User: The target is an Amycolatopsis protein of the polyketide cyclase / dehydrase and lipid transport family. What site does this 65-residue minibinder face?

Target: MTEQQLPVLDEHRIVVHADAETTWRAVNQVAEHFSGRLATAYAWAVRCADWKATGPRPLAEGSTVPGFRVAVAERPHRLVLAGRHLFSEYRLTFRLESVSEEQTVVRAESRARFPGVAGAGYRLLVVGSGGHVFGMRRLLGTIARLANG

Starting binder: REDFDMTEEEEEEFESFKERAFRLFFEFVEVVKKSNKKDGGGNKKIIIILFPVFLLFFLELKKEN

Predicted structure:
């Protein structure tokens, strides 16, 4: 539902020395790599609506990875992942902007809400600790390393 | 495979995050205990639910390789 937009949490960016199509493939590879057994167990434990990886690969609308469902897949420029669990409702948007034939800027925008005392506690532990920022930086760094290849 | 491994910078950031996360968790436990003058099982439920989640989140960020 998009009647109410989720509040923006943050945005991270990285410059990739590859075209948008190559970068898109790297985004998909990273999403697949970080969809292992630990991610699935985490998603199940927090009762993610979409805890199990299903659907088409490369990622298309309706595909799932642990914790997310693909709401939009406009290859090679825009990928929107949406999810919710016991503590949070969230959306992660990747925008791939071609700067040149050999350079793409990837922006990862996170939006989320954290309802109640339990949500506030979860936010403190995940965002307040620096874990979310670390995870996003690692994710983008890995995308760049794969795409720059 | 090497593309998915943590870099030295990422390892340092992870260690810093780890210290903050444990400190914040124990501070949160104290806040939950203080926020309810009734010593109730309800507040223990929040801690009991969040602790395993915290541990799994920590392991997930450390890595999958």
């Amino acid at each position: 539902m998009t009647e109410q937009q989720l509040p923006v949490l943050d945005e991270h960016r990285i410059v990739v020395h590859a075209d948008a199509e190559t970068t898109w493939r790297a985004v998909n590879q990273v999403a697949e790599h970080f969809s292992g057994r630990l991610a699935t167990a985490y998603a199940w434990a927090v009762r993610c609506a979409d805890w199990k990886a299903t659907g088409p690969r490369p990622l298309a609308e309706g595909s799932t990875v642990p914790g997310f469902r693909v709401a939009v897949a406009e290859r090679p420029h825009r990928l929107v992942l949406a999810g919710r669990h016991l503590f949070s409702e969230y959306r992660l948007t990747f925008r791939l902007e071609s700067v040149s034939e050999e350079q793409t800027v990837v922006r990862a925008e996170s939006r989320a809400r954290f309802p109640g005392v339990a949500g506030a506690g979860y936010r403190l532990l995940v965002v307040g600790s620096g874990g979310h920022v670390f995870g996003m930086r690692r994710l983008l760094g890995t995308i760049a390393r794969l795409a720059n290849g | 495979r090497e593309d998915f491994d943590m870099t030295e910078e990422e390892e340092e950031e992870f260690e810093s995050f780890k210290e903050r996360a444990f400190r914040l968790f124990f501070e949160f436990v104290e806040v939950v205990k203080k926020s309810n003058k009734k010593d109730g099982g309800g507040n223990k439920k929040i801690i009991i639910i969040l602790f395993p989640v915290f541990l799994l989140f920590f392991l997930e960020l450390k890595k999958e390789n």

Reply: The site is mostly helical, with a hydrophobic stretch that includes the target's Tyr42, Phe87, Leu125 and Phe134, and positive charges at Arg138 and Arg145. The binder covers it with two helices and an N-terminal loop. All structures and outcomes here come from comparing computed predictions, with nothing measured. Each round mutates the best binder so far, called the reference, and is judged against it.

User: What does V53I+F57D do?

Reply: It ranks lower, and the binder cannot be placed reliably. In the reference, Val53 and Phe57 cover a hydrophobic target patch around Tyr42. Burying aspartate's charge there is plausibly costly, though the bulkier isoleucine may contribute.

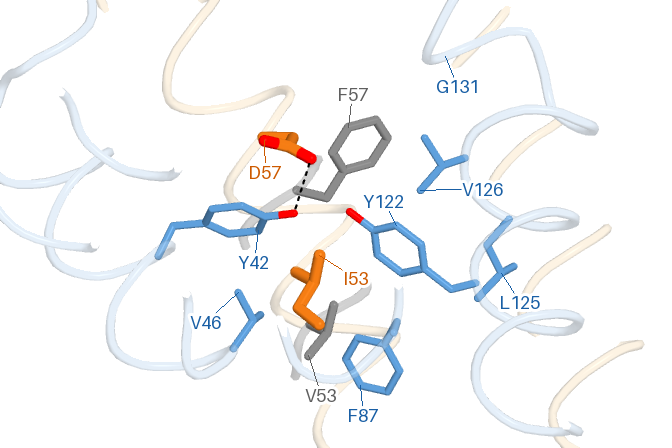
V53I+F57D near target Tyr42, Val46 and Val126, with old side chains gray, new ones orange and target residues blue. Only one of the repeated predictions is pictured each time, with dashes for its possible hydrogen bonds; the discussion ignores those that don't recur across predictions.

User: And D3R+F14W+L56F?

Reply: This also ranks worse, with an uncertain pose. The original side chains rest on the target's Leu146, Phe134 and Tyr42, respectively. Arginine might be repelled by target Arg145, or the larger rings might crowd their neighbours.

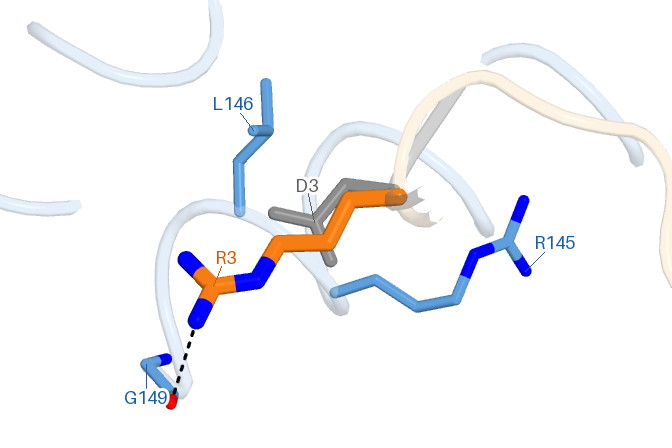
D3R beside target Arg145 and Leu146.

User: How about E60V+K63H+E64W?

Reply: It ranks higher and becomes the reference. Binder Glu64 only grazes target His33, whereas Trp64 lies against His33, Phe34, Arg138 and Leu139. Binder Val60 gives up glutamate's hydrogen bond to the target's Ala39 backbone, but keeps Leu38 and adds Tyr42. Binder His63 also settles onto Leu38. Replacing charged side chains probably suits this largely nonpolar surface, though no single mutation can take the credit.

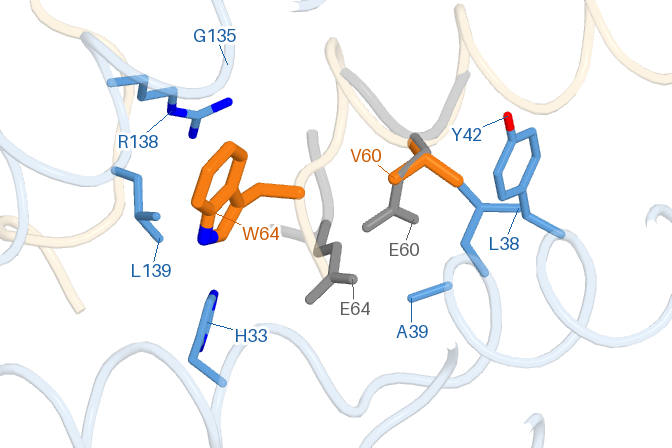
E60V+E64W among target His33, Leu38, Tyr42, Arg138 and Leu139.

User: What happens with E10D+F14H?

Reply: The design ranks far lower and has no dependable pose. The reference's Glu10 forms a salt bridge with target Arg145, and its Phe14 meets target Phe134. A shorter acid could alter the bridge, and the more polar histidine could be a poorer partner for the ring; this round cannot separate the two.

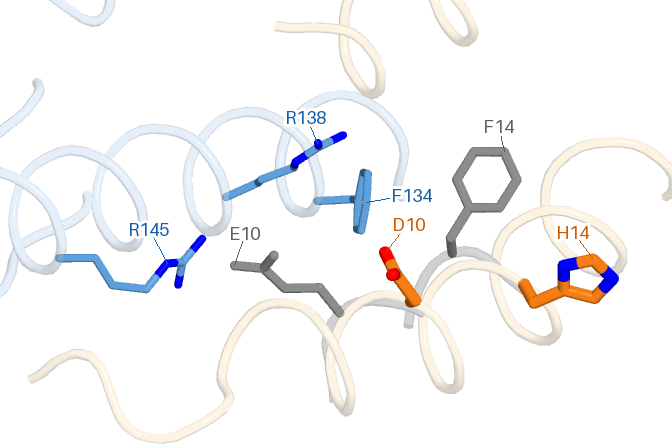
E10D+F14H laid onto the earlier pose, near target Phe134, Arg138 and Arg145.

User: What about F25A+I49F?

Reply: This pair ranks better and is carried forward. Binder Phe49 reaches target Leu86 as well as Phe87, which the isoleucine already touches, while binder Ala25 gives up the old ring's contact with target Leu125. Elsewhere, target Arg138 gains a salt bridge from binder Asp10's predecessor, Glu10, and loses a hydrogen bond from the binder's Leu61 backbone. Broader coverage of the target's hydrophobic loop may outweigh the losses.

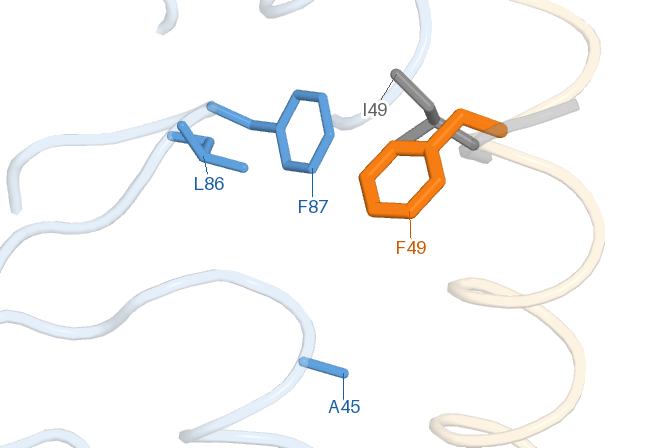
I49F beside target Ala45, Leu86 and Phe87.

User: And E10D+I47L?

Reply: It ranks far higher, so both mutations join the reference. Binder Leu47 rests on target Val117, where Ile47 has no consistent contact, and binder Leu50 adds target Leu125. The binder's Asp10 keeps glutamate's salt bridges to target Arg138 and Arg145. Leucine's shape and preference for helices may improve the fit, but its effect is not isolated. Aspartate is evidently tolerated here, casting suspicion on F14H in the earlier pairing.

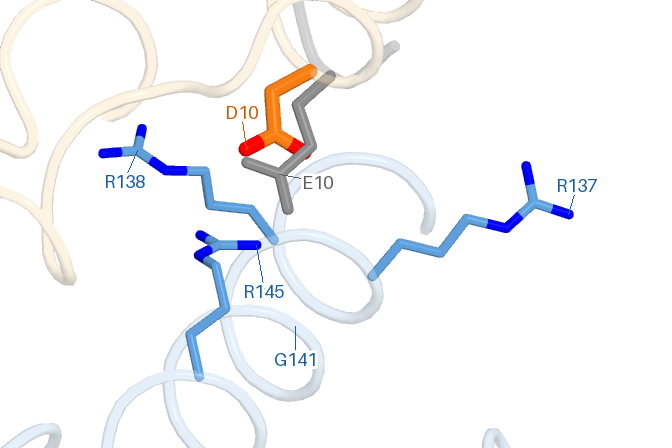
E10D near target Arg138 and Arg145.

User: How does D3P+F14H+I46L fare?

Reply: It ranks far worse, with no trustworthy placement. In the reference, Asp3 touches target Leu146, Phe14 touches target Phe134, and Ile46 touches target Phe87 and Ala118. Histidine again accompanies a large drop, suggesting that binder position 14 prefers a nonpolar ring.

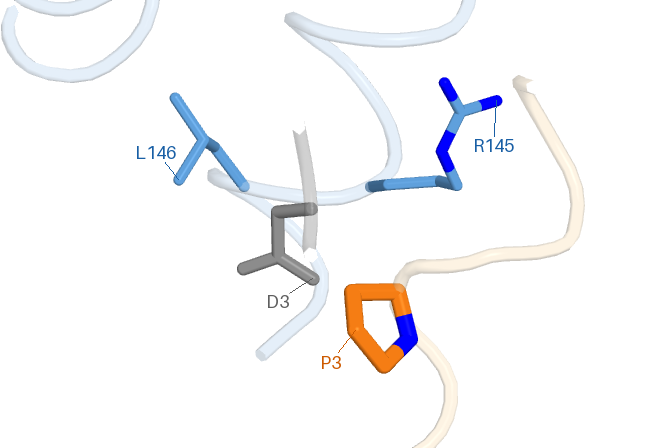
D3P laid onto the earlier pose, beside target Arg145 and Leu146.

User: What comes of D3N+F4T?

Reply: The result ranks far lower. Binder Phe4 nestles among target Gln29, Val30, His33, Thr142 and Leu146. Threonine adds a hydrogen bond to His33 but no longer reaches Gln29 or Val30. Binder Asn3 gains a backbone hydrogen bond to target Arg145. The new polar bonds seem unable to make up for a ring that fills the hollow.

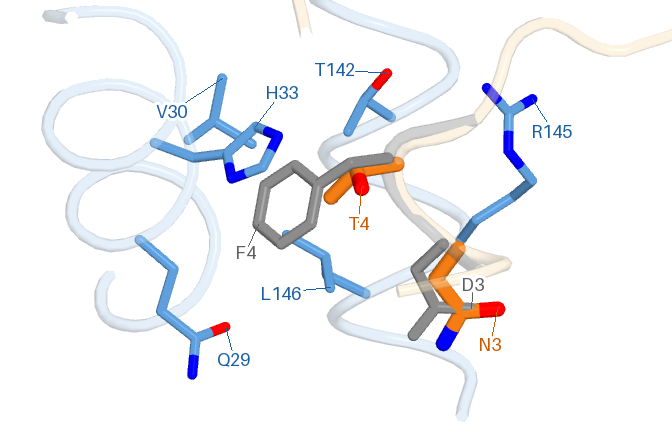
D3N+F4T among target Gln29, Val30, His33, Arg145 and Leu146.

User: And F54W+F57L?

Reply: That ranks far worse. Binder Trp54 gains a hydrogen bond to the target's Leu125 backbone but loses phenylalanine's contact with Ser129. Binder Leu57 keeps target Tyr42 and Val126 while losing Gly131. Glycine leaves backbone exposed for a flat ring to cover, which leucine may do less well.

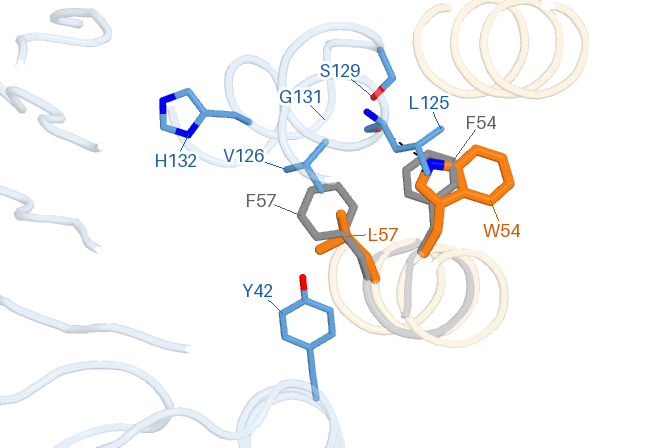
F54W+F57L near target Tyr42, Leu125, Ser129 and Gly131.

User: What does F4H+F54Y+L61F give?

Reply: It ranks far lower, and its position on the target is unresolved. The reference's Phe4 fills the hollow by target Val30, its Phe54 covers target Leu125, and its Leu61 meets target Gly131 and Phe134. Added polarity at the first two positions or added bulk at the third could be responsible.

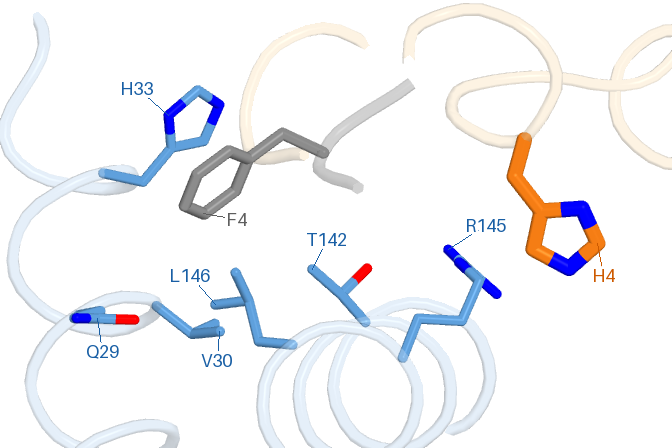
F4H laid onto the earlier pose, among target Val30, His33, Thr142 and Leu146.

User: How about E13A+L24K+V53A?

Reply: This set ranks far worse. Binder Ala13 still touches target Phe134, but Ala53 only brushes the patch where valine meets target Val46 and Tyr122. Binder Lys24 loses target Leu125 and brings a charge near Leu124. Thinner hydrophobic packing on both binder helices is a likely cause.

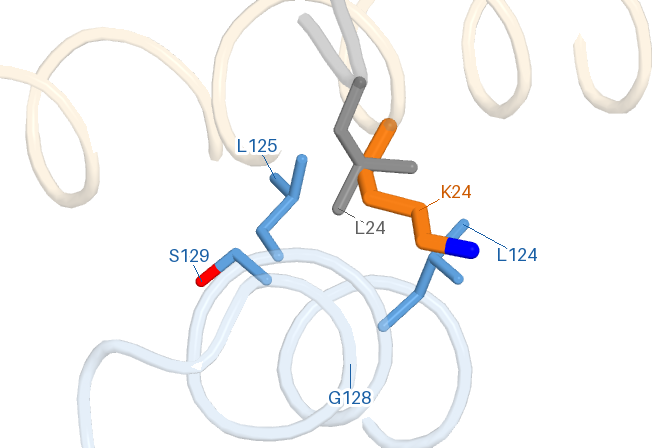
L24K beside target Leu124, Leu125, Gly128 and Ser129.

User: And D3P+L59K?

Reply: It ranks far lower, which the local contacts do not explain. Binder Pro3 keeps target Leu146 and gains a backbone hydrogen bond to Arg145, while binder position 59 hardly reaches target Leu38 either way. The binder's Met6, Thr7 and Asp10 all lose packing, so proline might be reshaping the loop.

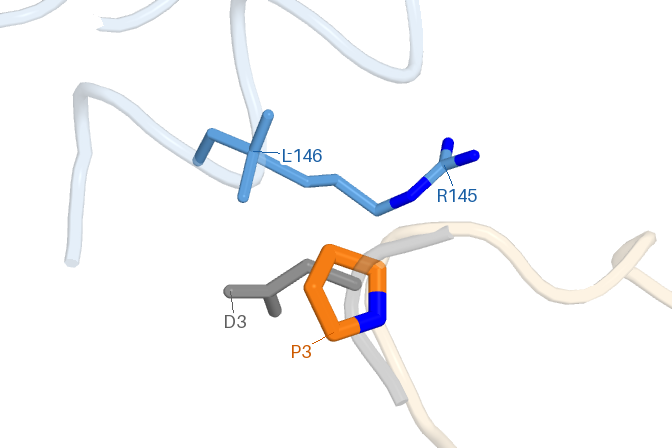
D3P next to target Arg145 and Leu146.

User: What happens with F28L+I46V+L50I?

Reply: The variant ranks far worse. Binder Leu50 sits among target Phe87, Gly121, Tyr122 and Leu125, whereas isoleucine merely skims Leu125. Binder Val46 has no lasting contact, and Leu28 retains target Leu125 but loses Gly121 and Leu124. All remain hydrophobic, so reach and branching appear to matter.

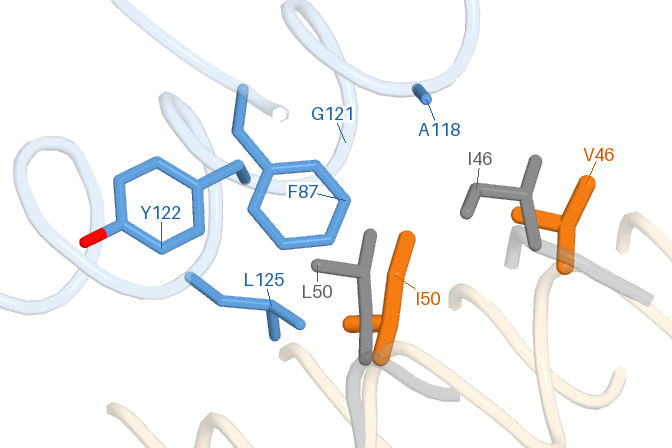
I46V+L50I near target Phe87, Ala118, Tyr122 and Leu125.

User: What about L59V+V60I?

Reply: It ranks far lower. The mutated positions keep their contacts around target Leu38 and Tyr42, so those offer little explanation. The binder's Phe28, Leu50 and His63 lose some packing, perhaps because the changed branching shifts the helix.

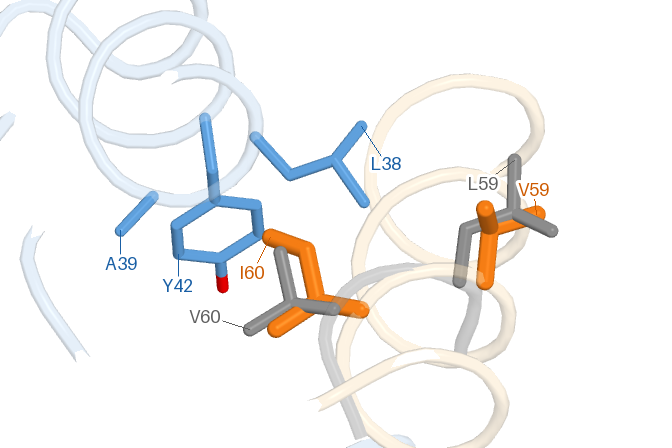
L59V+V60I beside target Leu38, Ala39 and Tyr42.

User: And D3E+F14D+F17V?

Reply: This ranks far worse and yields no reliable pose. The reference's Phe14 covers target Phe134, and its Phe17 lies along target Ser129, Gly130 and Gly131. An acid and a short valine probably cannot replace those broad rings. The role of D3E, by target Leu146, is unclear.

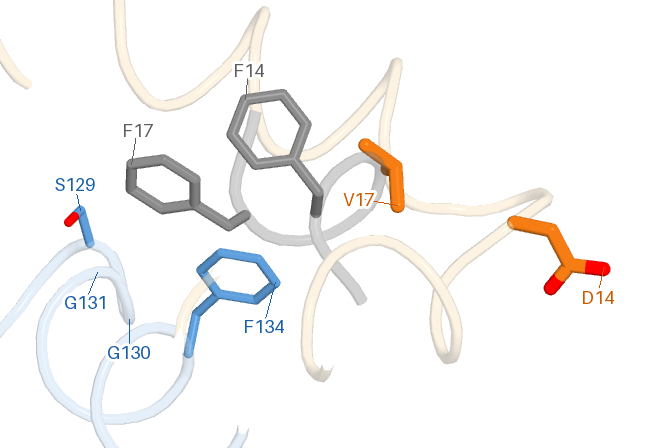
F14D+F17V laid onto the earlier pose, near target Ser129, Gly130, Gly131 and Phe134.

User: How does R20N+F57W+L61V do?

Reply: Together they rank far lower. Binder Asn20 touches target Ser129 but lacks arginine's hydrogen bond to its backbone. Binder Val61 loses target Gly131, though it gains a backbone hydrogen bond to Arg138, and binder Trp57 keeps phenylalanine's partners. The shortened side chains may cost reach while the larger ring adds little.

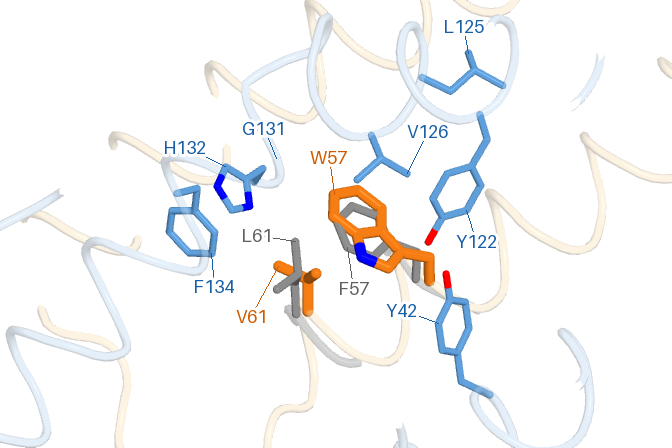
F57W+L61V among target Tyr42, Val126, Gly131 and Phe134.

User: What does E13T+W64L do?

Reply: It ranks far worse, leaving the pose in doubt. The reference's Trp64 spans target Phe34, Gly135, Arg138 and Leu139, a surface leucine is probably too small to cover. Threonine, replacing a glutamate that touches target Phe134, could also weaken the binder's first helix.

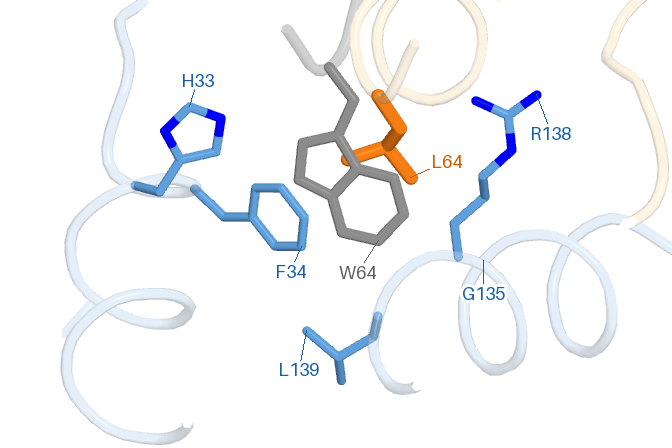
W64L laid onto the earlier pose, near target Phe34, Gly135, Arg138 and Leu139.

User: And N43Y+L47R?

Reply: The pair ranks far lower. Binder Asn43 and Leu47 both touch target Val117, and neither replacement holds a steady contact. Binder Asp10 also loses its salt bridge to target Arg145. The small nonpolar patch at Val117 may be ill suited to bulky or charged partners.

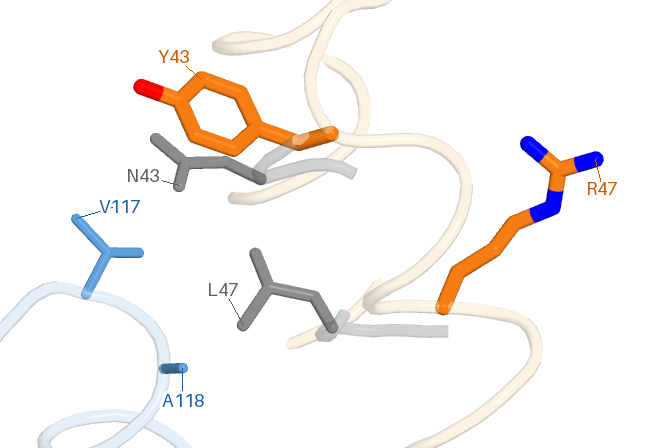
N43Y+L47R beside target Val117 and Ala118.

User: What about F57K+V60T?

Reply: It ranks lower. Binder Lys57 still lies against target Tyr42 and Val126 but misses Gly131, and binder Thr60 keeps valine's contacts with target Leu38 and Tyr42. Both bring polar groups onto a hydrophobic surface, where shedding water is likely to be costly.

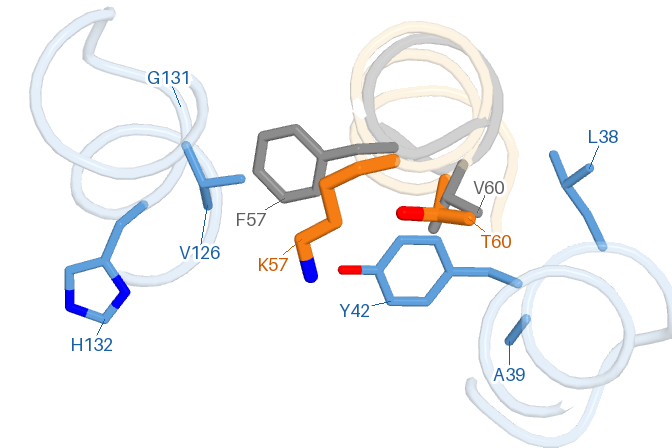
F57K+V60T near target Leu38, Tyr42, Val126 and Gly131.

User: Which design is best overall?

Reply: The one carrying E10D+F25A+I47L+I49F+E60V+K63H+E64W. It ranks far higher than the start, and its interface is predicted with confidence, although real binding is unknown.

Final binder: REDFDMTEEDEEEFESFKERAFRLAFEFVEVVKKSNKKDGGGNKKILIFLFPVFLLFFLVLKHWN

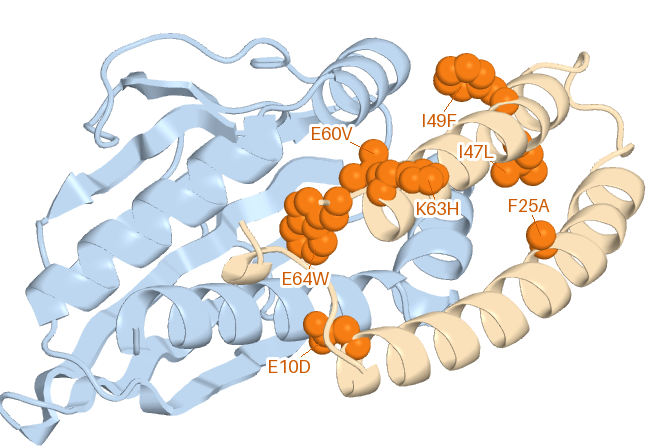
The whole final complex, with the target pale blue, the binder pale orange and side chains that differ from the start as orange spheres.

User: So what does this target want from a binder?

Reply: The predictions favor broad, closely fitted hydrophobic coverage. On the binder, that means phenylalanine at 4 for the hollow by target Val30, at 14 and 17 for target Phe134 and the nearby glycines, and at 28, 54 and 57 for the surface from target Leu125 to Tyr42. They also favor binder Phe49 against target Phe87, and Trp64 by target Phe34 and Leu139.

Between the rings, the favored binder side chains are aliphatic: leucine at 24, 47, 50 and 61, isoleucine at 46, and valine at 53 and 60. Polar groups suit places with a partner, such as an acid at 10 for target Arg138 and Arg145, and arginine at 20 for the target's Ser129 backbone.

Because the mutations come in groups, each preference is an inference. Overall, the predictions argue against shrinking the contacting rings at 4, 14, 17, 28, 57 and 64, putting charge on the hydrophobic face, or treating similar nonpolar side chains as interchangeable.